Side-chain recognition between a minibinder and a TetR-like domain

The target was a TetR-like C-terminal domain-containing protein from Nocardia flavorosea, and the sequence used may represent just one domain of it.

Target sequence: MAVDAIAELVSEIRIPDTGDFGDDLYELLREAVHLYSDSRPARLIPEIVSEMARHEELAVSFRDGWLRQRRSALTQVLTRARERGELRNDLDTEVCLDLIGGVIYYRFLITGGVLDDQFAKRASQALLGGLASPALQMTAESDGVASRLGEAQQ

The binder was a three-helix miniprotein of 75 residues.

Starting design: MSDAEAKAFRRFLAYLYVIAKRIVERAEKGGDEDPDLVEIARESLEFLEPLLEDEEFREFLEEVEEQFDADDASQ

Modelled complex:
Amino acid sequence: MAVDAIAELVSEIRIPDTGDFGDDLYELLREAVHLYSDSRPARLIPEIVSEMARHEELAVSFRDGWLRQRRSALTQVLTRARERGELRNDLDTEVCLDLIGGVIYYRFLITGGVLDDQFAKRASQALLGGLASPALQMTAESDGVASRLGEAQQ
Amino acid sequence: MSDAEAKAFRRFLAYLYVIAKRIVERAEKGGDEDPDLVEIARESLEFLEPLLEDEEFREFLEEVEEQFDADDASQ
């Protein structure tokens, strides 16, 4: 009981369900940003990553314990968005999970850039542009960007 | 969460504990550790301390410590 509660607290991600994929994606990225910038145990993740090459069981436990829980939350959001018709029907789910997680980890582990709400918003908007259904993409293209590009290129 | 997922997560927490413990130990022995990282490691050990009451967690800790000790000895 106490052990399970502590484990859940360390790994807890709120799973947003607003009815809109864009909003849910933003909320997930915002939560991840705060986890890695504010959470005390998560700030040890870079140390864990540095040890993974020497300790295969650590790498497995990170993927199957820590990472799997975070990817499960993403999968639930993706599943709901797919059921609502908000996702492209040609997406590889694993690649989607890698893209969403990757923008956080690359900044957190590699570039050292600022992890804040503005990053979460800009990253979610960029990701939405690649993941949104054709109807949503065609609407954005016809509002003005496609018209200007069409004239310039023709 | 499945039993396998819960076990993997407990093992991950055992690694987190041992890595934090080693950071603190290196700093206490005069190592050149980042003071902020040492503080985080100490707080992480305190946060994880209730897990020491769990027999399965203690078993994972022994296994993890043996791995790190074996690596040190092979250096």

The site was mostly helical, taking in the target's N-terminal residues and the stretch from Arg40 to Gln69. It combined nonpolar side chains, such as Ile6, Leu44, Ile48 and Phe62, with polar and charged ones, such as Arg40, His55, Glu57 and Arg68. All structures and outcomes were computed, by comparing predicted interfaces, rather than measured. Each mutant was made from the best binder so far, called the working design, and was judged against it.

The first mutant combined Asp54Gly and Asp71Asn. In the binder, loop residue Asp54 had rested against the target's Val3, and Asp71 in helix 3 had hydrogen-bonded to the target's His55. The pair was predicted to leave stability about the same and was not kept. Gly54 made no lasting contact, while Asn71 lay against His55 without the bond, so neither original interaction seemed essential.

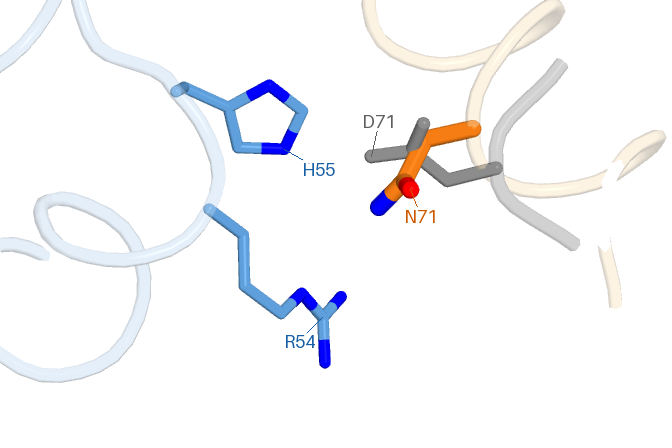
Asp71Asn near the target's Arg54 and His55, with the old side chain gray, the new one orange and target residues blue. The close-ups each come from a single predicted structure, whose polar contacts are dashed; the text counts only contacts that most of the models share.

Arg11Asn and Phe12Trp altered helix 1. Arg11 had touched the target's Ser61, and Phe12 had nestled among the target's Ile45, Ile48, Ser61, Phe62 and Trp66. These changes were predicted to destabilize the complex and were dropped. Asn11 only grazed Ser61, and Trp12 lost Ile45 and Ser61. The larger indole may have fitted this hydrophobic patch less well, although the shortening at position 11 could also have mattered.

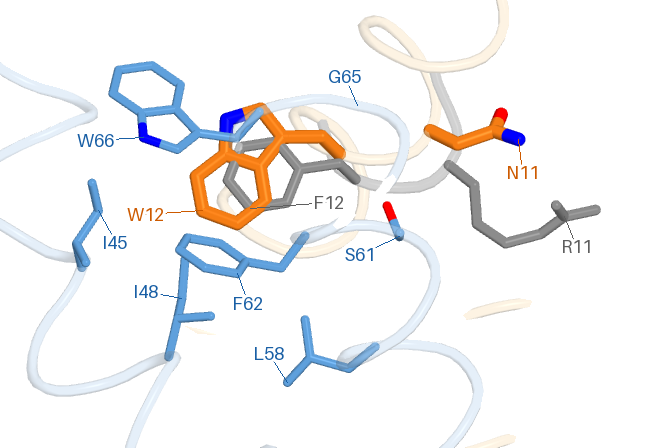
Phe12Trp and Arg11Asn with the target's Ile45, Ile48, Ser61, Phe62 and Trp66.

Ile23Phe was paired with Gln67Leu. Ile23 in helix 1 had brushed the target's Leu44 and Glu47, and Gln67 in helix 3 had hydrogen-bonded to the target's Glu57. The mutant was expected to hurt greatly and was discarded. Phe23 leaned on Glu47, and Leu67 found no regular partner. A lost hydrogen bond and a bulky ring beside a carboxylate were both plausible costs.

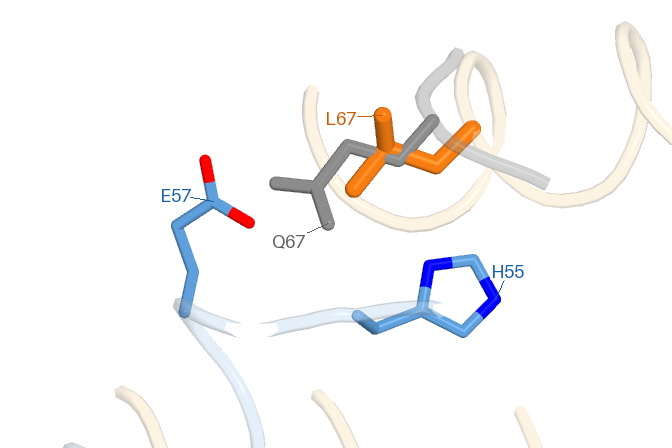
Gln67Leu beside the target's His55 and Glu57.

Phe12Ile and Phe68Thr replaced two aromatic rings, one in the patch around the target's Phe62 and the other, in helix 3, against the target's His55. Together they were predicted to destabilize the complex, so the starting design stayed in place. Ile12 kept Ser61 and Phe62 but no longer reached Ile45, Ile48 or Trp66, and Thr68 scarcely met His55. The smaller side chains probably left too much surface uncovered.

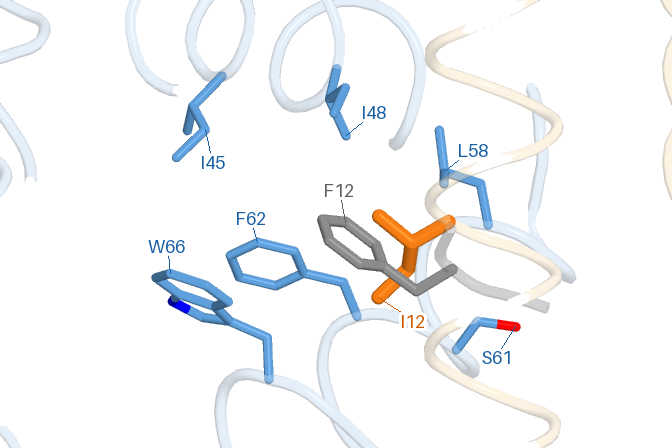
Phe12Ile among the target's Ile45, Ile48, Ser61, Phe62 and Trp66.

Leu16Tyr came with Phe47Ile. Leu16 in helix 1 had contacted the target's Pro41, Leu44 and Ile48, while Phe47 in helix 2 had covered the target's Ile6, Leu9, Val10 and Pro41. This mutant was predicted to stabilize the complex and became the working design. Tyr16 retained Leu44 and Ile48 and hydrogen-bonded to the backbone of Pro41, whereas Ile47 settled on Ile6. The binder's Asp36 also formed a salt bridge with the target's Arg43. Tyrosine plausibly suited a nonpolar surface with a backbone carbonyl within reach, though the two changes were not separated.

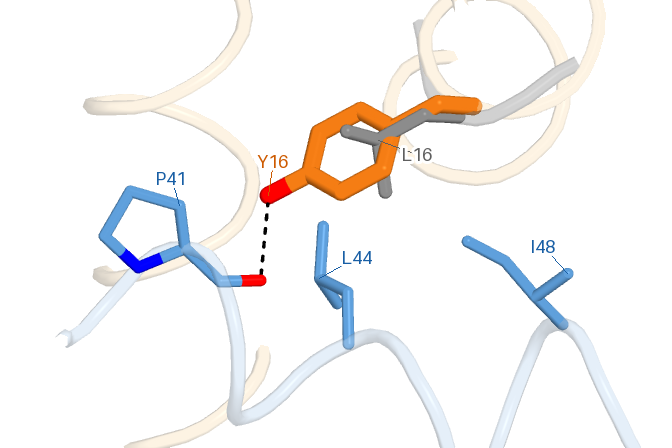
Leu16Tyr with the target's Pro41, Leu44 and Ile48.

The next changes were Phe9Gln and Gln67Asp. Phe9 in helix 1 had lain against the target's Ala7, Gly65 and Trp66, and Gln67 still bonded to the target's Glu57. The combination was expected to help, and both changes were carried forward. Gln9 rested on Gly65, while Asp67 hydrogen-bonded to the target's His55. The binder's Asp71 traded its own bond to His55 for a salt bridge with the target's Arg54, and the Asp36 bridge disappeared. The improved polar pairing of helix 3 may have outweighed the lost packing.

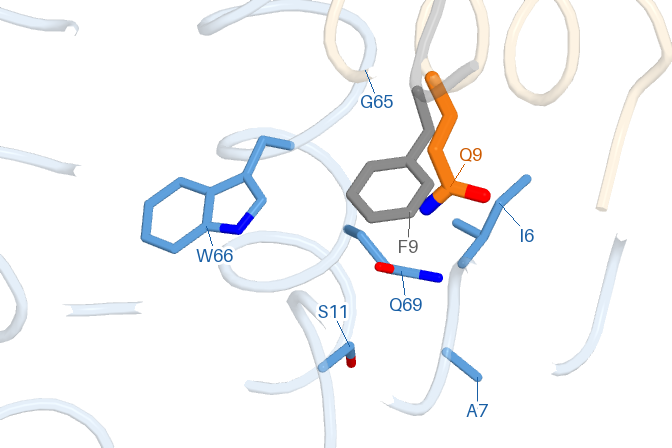
Phe9Gln near the target's Ala7, Gly65, Trp66 and Gln69.

Gln9Phe reversed one of those changes and was joined by Glu62Arg. Gln9 had touched the target's Gly65, and Glu62 in helix 3 had no persistent partner. Predicted stability barely moved, and the working design stood. Phe9 spread over the target's Val10, Gly65 and Trp66, and Arg62 stayed clear of the interface. This pointed to Asp67 as the likelier source of the preceding gain, assuming Arg62 had no effect of its own.

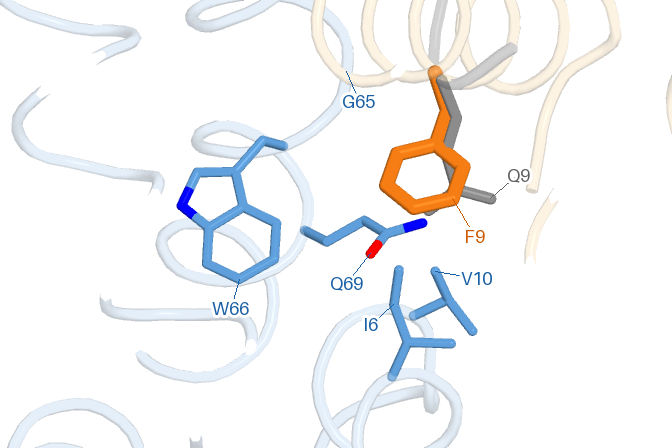
Gln9Phe beside the target's Val10, Gly65 and Trp66.

Met1His and Asp67Asn altered the binder's N-terminus, which had grazed the target's Gln69, and the aspartate bonded to the target's His55. They were predicted to destabilize the complex and were set aside. His1 made no consistent contact, Asn67 bonded to the target's Glu57 instead, and the binder's Glu5 left the target's Arg68. An amide can donate a hydrogen bond to glutamate, which may have drawn position 67 away from a more useful partner.

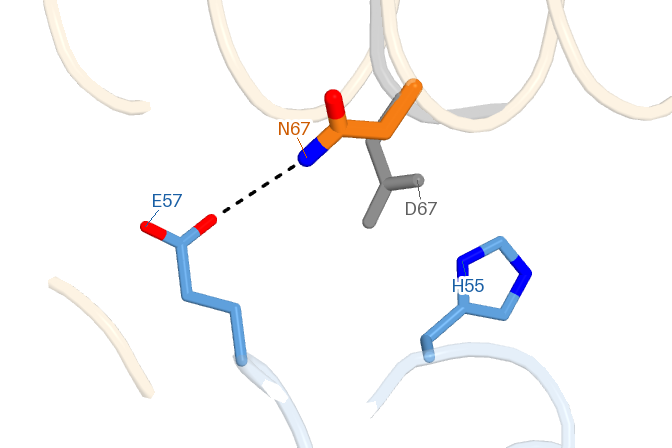
Asp67Asn with the target's His55 and Glu57.

Ile47Tyr and Leu51Trp enlarged two residues of helix 2. Ile47 now lay only loosely against the target's Ala5, Leu9 and Pro41, and Leu51 touched the target's Ala2. The pair was expected neither to help nor to hurt, and it was not retained. Tyr47 covered the target's Ala2, Val3 and Ile6, but Trp51 had no lasting contact, and the binder's Leu13 lost Ile6. The added bulk apparently just redistributed the packing.

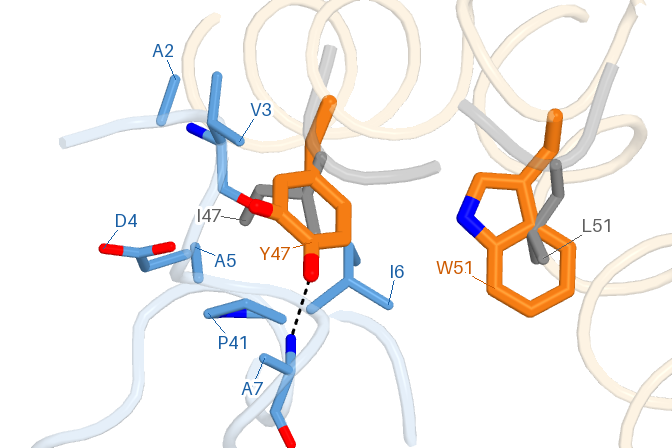
Ile47Tyr and Leu51Trp near the target's Ala2, Val3 and Ile6.

Gln9Met was combined with Ser44Asn. Gln9 had rested on the target's Gly65, and Ser44 in helix 2 had hardly reached the target's Pro41 and Leu44. No appreciable shift in stability was predicted, and neither change was kept. Met9 added the target's Trp66, and Asn44 met both Pro41 and Leu44. However, the binder's Tyr16 stopped packing against Pro41 and its Leu37 left Leu44, which perhaps cancelled the gains.

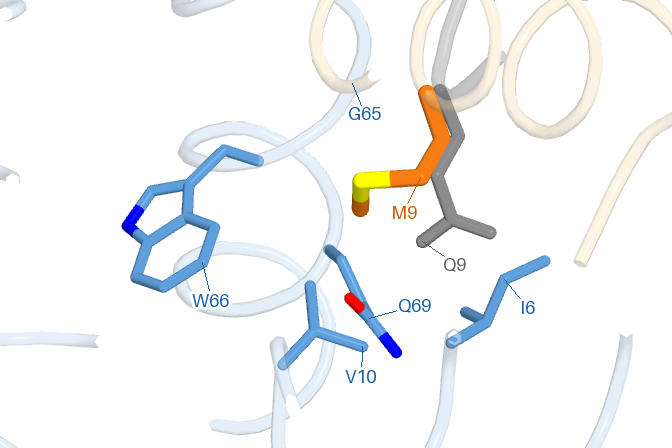
Gln9Met near the target's Gly65 and Trp66.

Another mutant carried Glu5Asp and Ala41Ile. Glu5 in helix 1 had lain along the target's Arg68, and Ala41 in helix 2 had skimmed the target's Leu44. It was expected to hurt and was abandoned, even though Asp5 formed a salt bridge with Arg68 and Ile41 packed against Leu44. The binder's Leu37 shifted from the target's Leu44 and Glu47 to Arg43, suggesting that the branched isoleucine had crowded its neighbor.

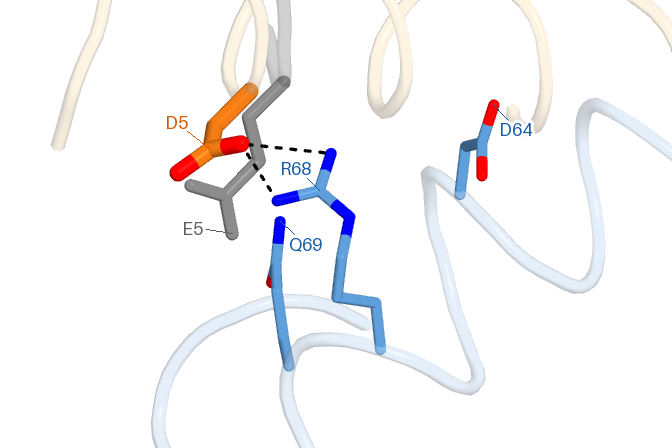
Glu5Asp with the target's Asp64, Arg68 and Gln69.

Arg10Phe and Leu37Ile involved a helix 1 residue with no regular partner and the leucine that touched the target's Leu44 and Glu47. The complex was predicted to be about as stable as before, leaving the working design unchanged. Phe10 remained outside the interface. Ile37 held Leu44 but lost Glu47, and the binder's Ile40 moved onto Leu44. Either aliphatic residue seemed adequate at position 37.

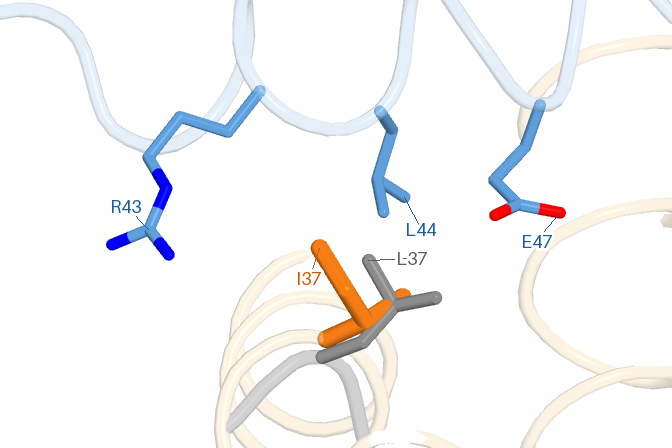
Leu37Ile beside the target's Arg43, Leu44 and Glu47.

Gln9His and Asp67Tyr put rings in place of the glutamine on the target's Gly65 and the aspartate bonded to the target's His55. This pairing was predicted to destabilize the complex and went no further. His9 hydrogen-bonded to the target's Gln69 and the backbone of Gly65. Tyr67 lay against the target's His55 and Glu57 and bonded to the backbone of Glu56. The new contacts did not explain the decline, although the hydrogen bond from position 67 to His55 was again missing.

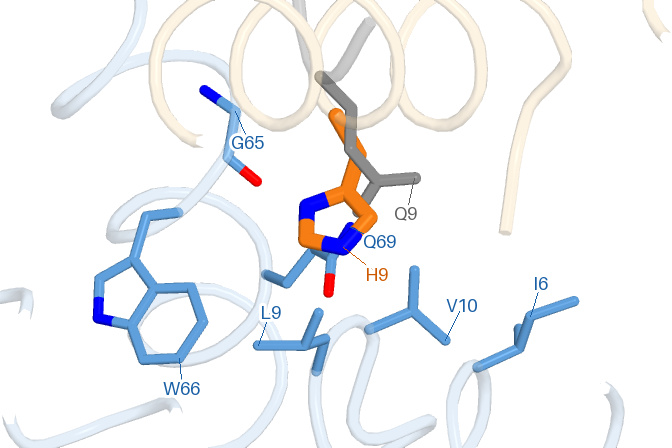
Gln9His near the target's Gly65, Trp66 and Gln69.

Pro50Val accompanied Asp67Ser. Pro50 in helix 2 had touched the target's Ala2, and Asp67 had both packed against and bonded to the target's His55. The changes were expected to make little difference and were not adopted. Val50 lost its contact, but Ser67 preserved the hydrogen bond. A short side chain able to bond to His55 therefore seemed more important than a negative charge.

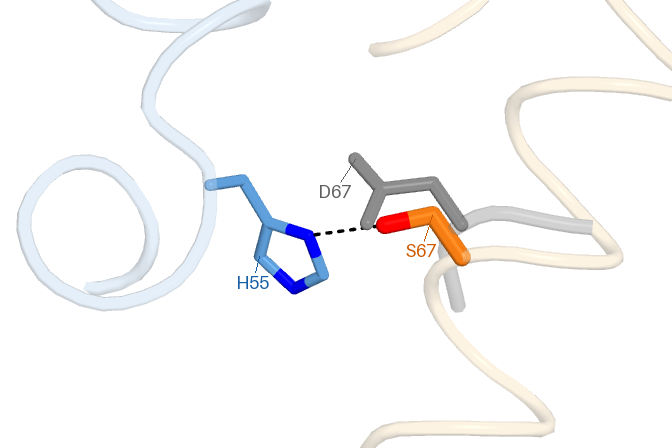
Asp67Ser beside the target's His55.

Ser44Gln and Ile47Asn altered neighboring turns of helix 2. Ser44 had made only glancing contact with the target's Pro41 and Leu44, as had Ile47 with the target's Ala5, Leu9 and Pro41. The mutant was predicted to stabilize the complex and became the working design. Gln44 packed against Pro41 and Leu44, and Asn47 against Ala5. The binder's Tyr16 gained the target's Ile6, and its Gln9 bonded to the backbone of the target's Val10. Asn44 had reached the same partners without a net benefit, so the gain may have come from glutamine's length, from Asn47, or from both letting helix 1 settle.

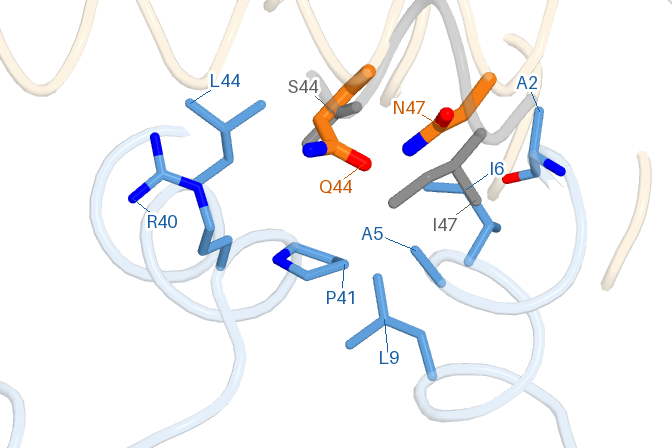
Ile47Asn and Ser44Gln with the target's Ala5, Ile6, Pro41 and Leu44.

Tyr15Pro was combined with Gln44Trp. Tyr15 in helix 1 had lain on the target's Glu57 and Leu58, and Gln44 on the target's Pro41 and Leu44. The pair was predicted to destabilize the complex severely and was rejected. The binder shifted position, with Pro15 meeting the target's Ile48, Leu58, Ser61 and Phe62. Trp44 added the target's Ile6 and Leu9 and bonded to the backbone of Pro41, but the binder's Ala8 and Gln9 lost their hold on the site. Proline, which lacks a backbone amide hydrogen, may have distorted helix 1, and the indole may have wedged the binder aside.

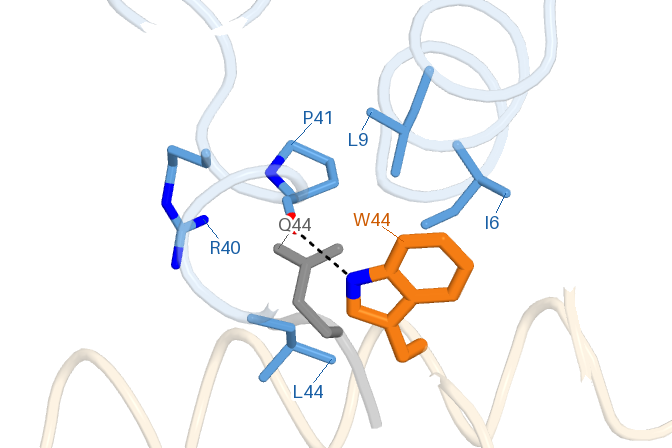
Gln44Trp among the target's Ile6, Leu9, Pro41 and Leu44.

The best design overall was thus the one completed by Ser44Gln and Ile47Asn. Relative to the start it carried Phe9Gln, Leu16Tyr, Ser44Gln, Phe47Asn and Gln67Asp. It was predicted to form a far more stable complex, and its interface was modelled with confidence.

Final design: MSDAEAKAQRRFLAYYYVIAKRIVERAEKGGDEDPDLVEIAREQLENLEPLLEDEEFREFLEEVEEDFDADDASQ

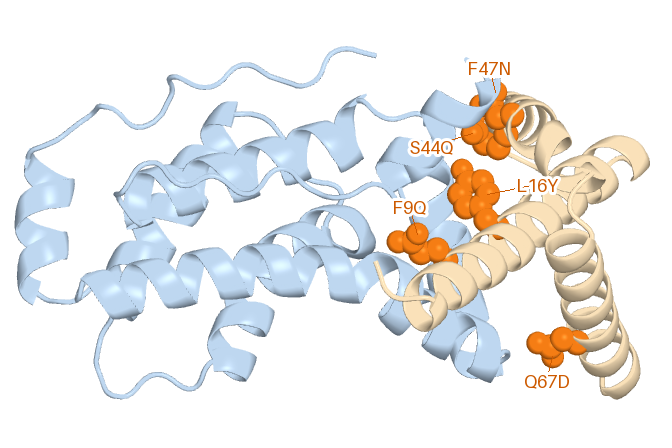
The whole final complex, with the target pale blue, the binder pale orange and side chains that differ from the start as orange spheres.

Because the changes came in pairs, the preferences at single positions remained inferences. The predictions favored a binder anchored by helix 1, with Phe12 against the target's Ile48 and Phe62, Tyr15 over the target's Glu57 and Leu58, and Tyr16 both covering nonpolar surface and bonding to the backbone of the target's Pro41. In helix 2 they favored an aliphatic residue at position 37, beside the target's Leu44, and the amide pair Gln44 and Asn47. In helix 3 they favored aspartate or serine at position 67 to bond to the target's His55, with Phe68 alongside. Salt bridges from the binder's Glu5, Glu43 and Asp71 to the target's Arg68, Arg40 and Arg54 completed the modelled interface, and position 9 accepted glutamine, phenylalanine or methionine.

The predictions disfavored mutants that enlarged or shrank Phe12, gave up the bond from position 67 to the target's His55, put proline in the middle of helix 1, or brought phenylalanine to position 23, isoleucine to 41 or tryptophan to 44. Extra contacts alone were no reliable sign of a better design, particularly when they displaced existing ones.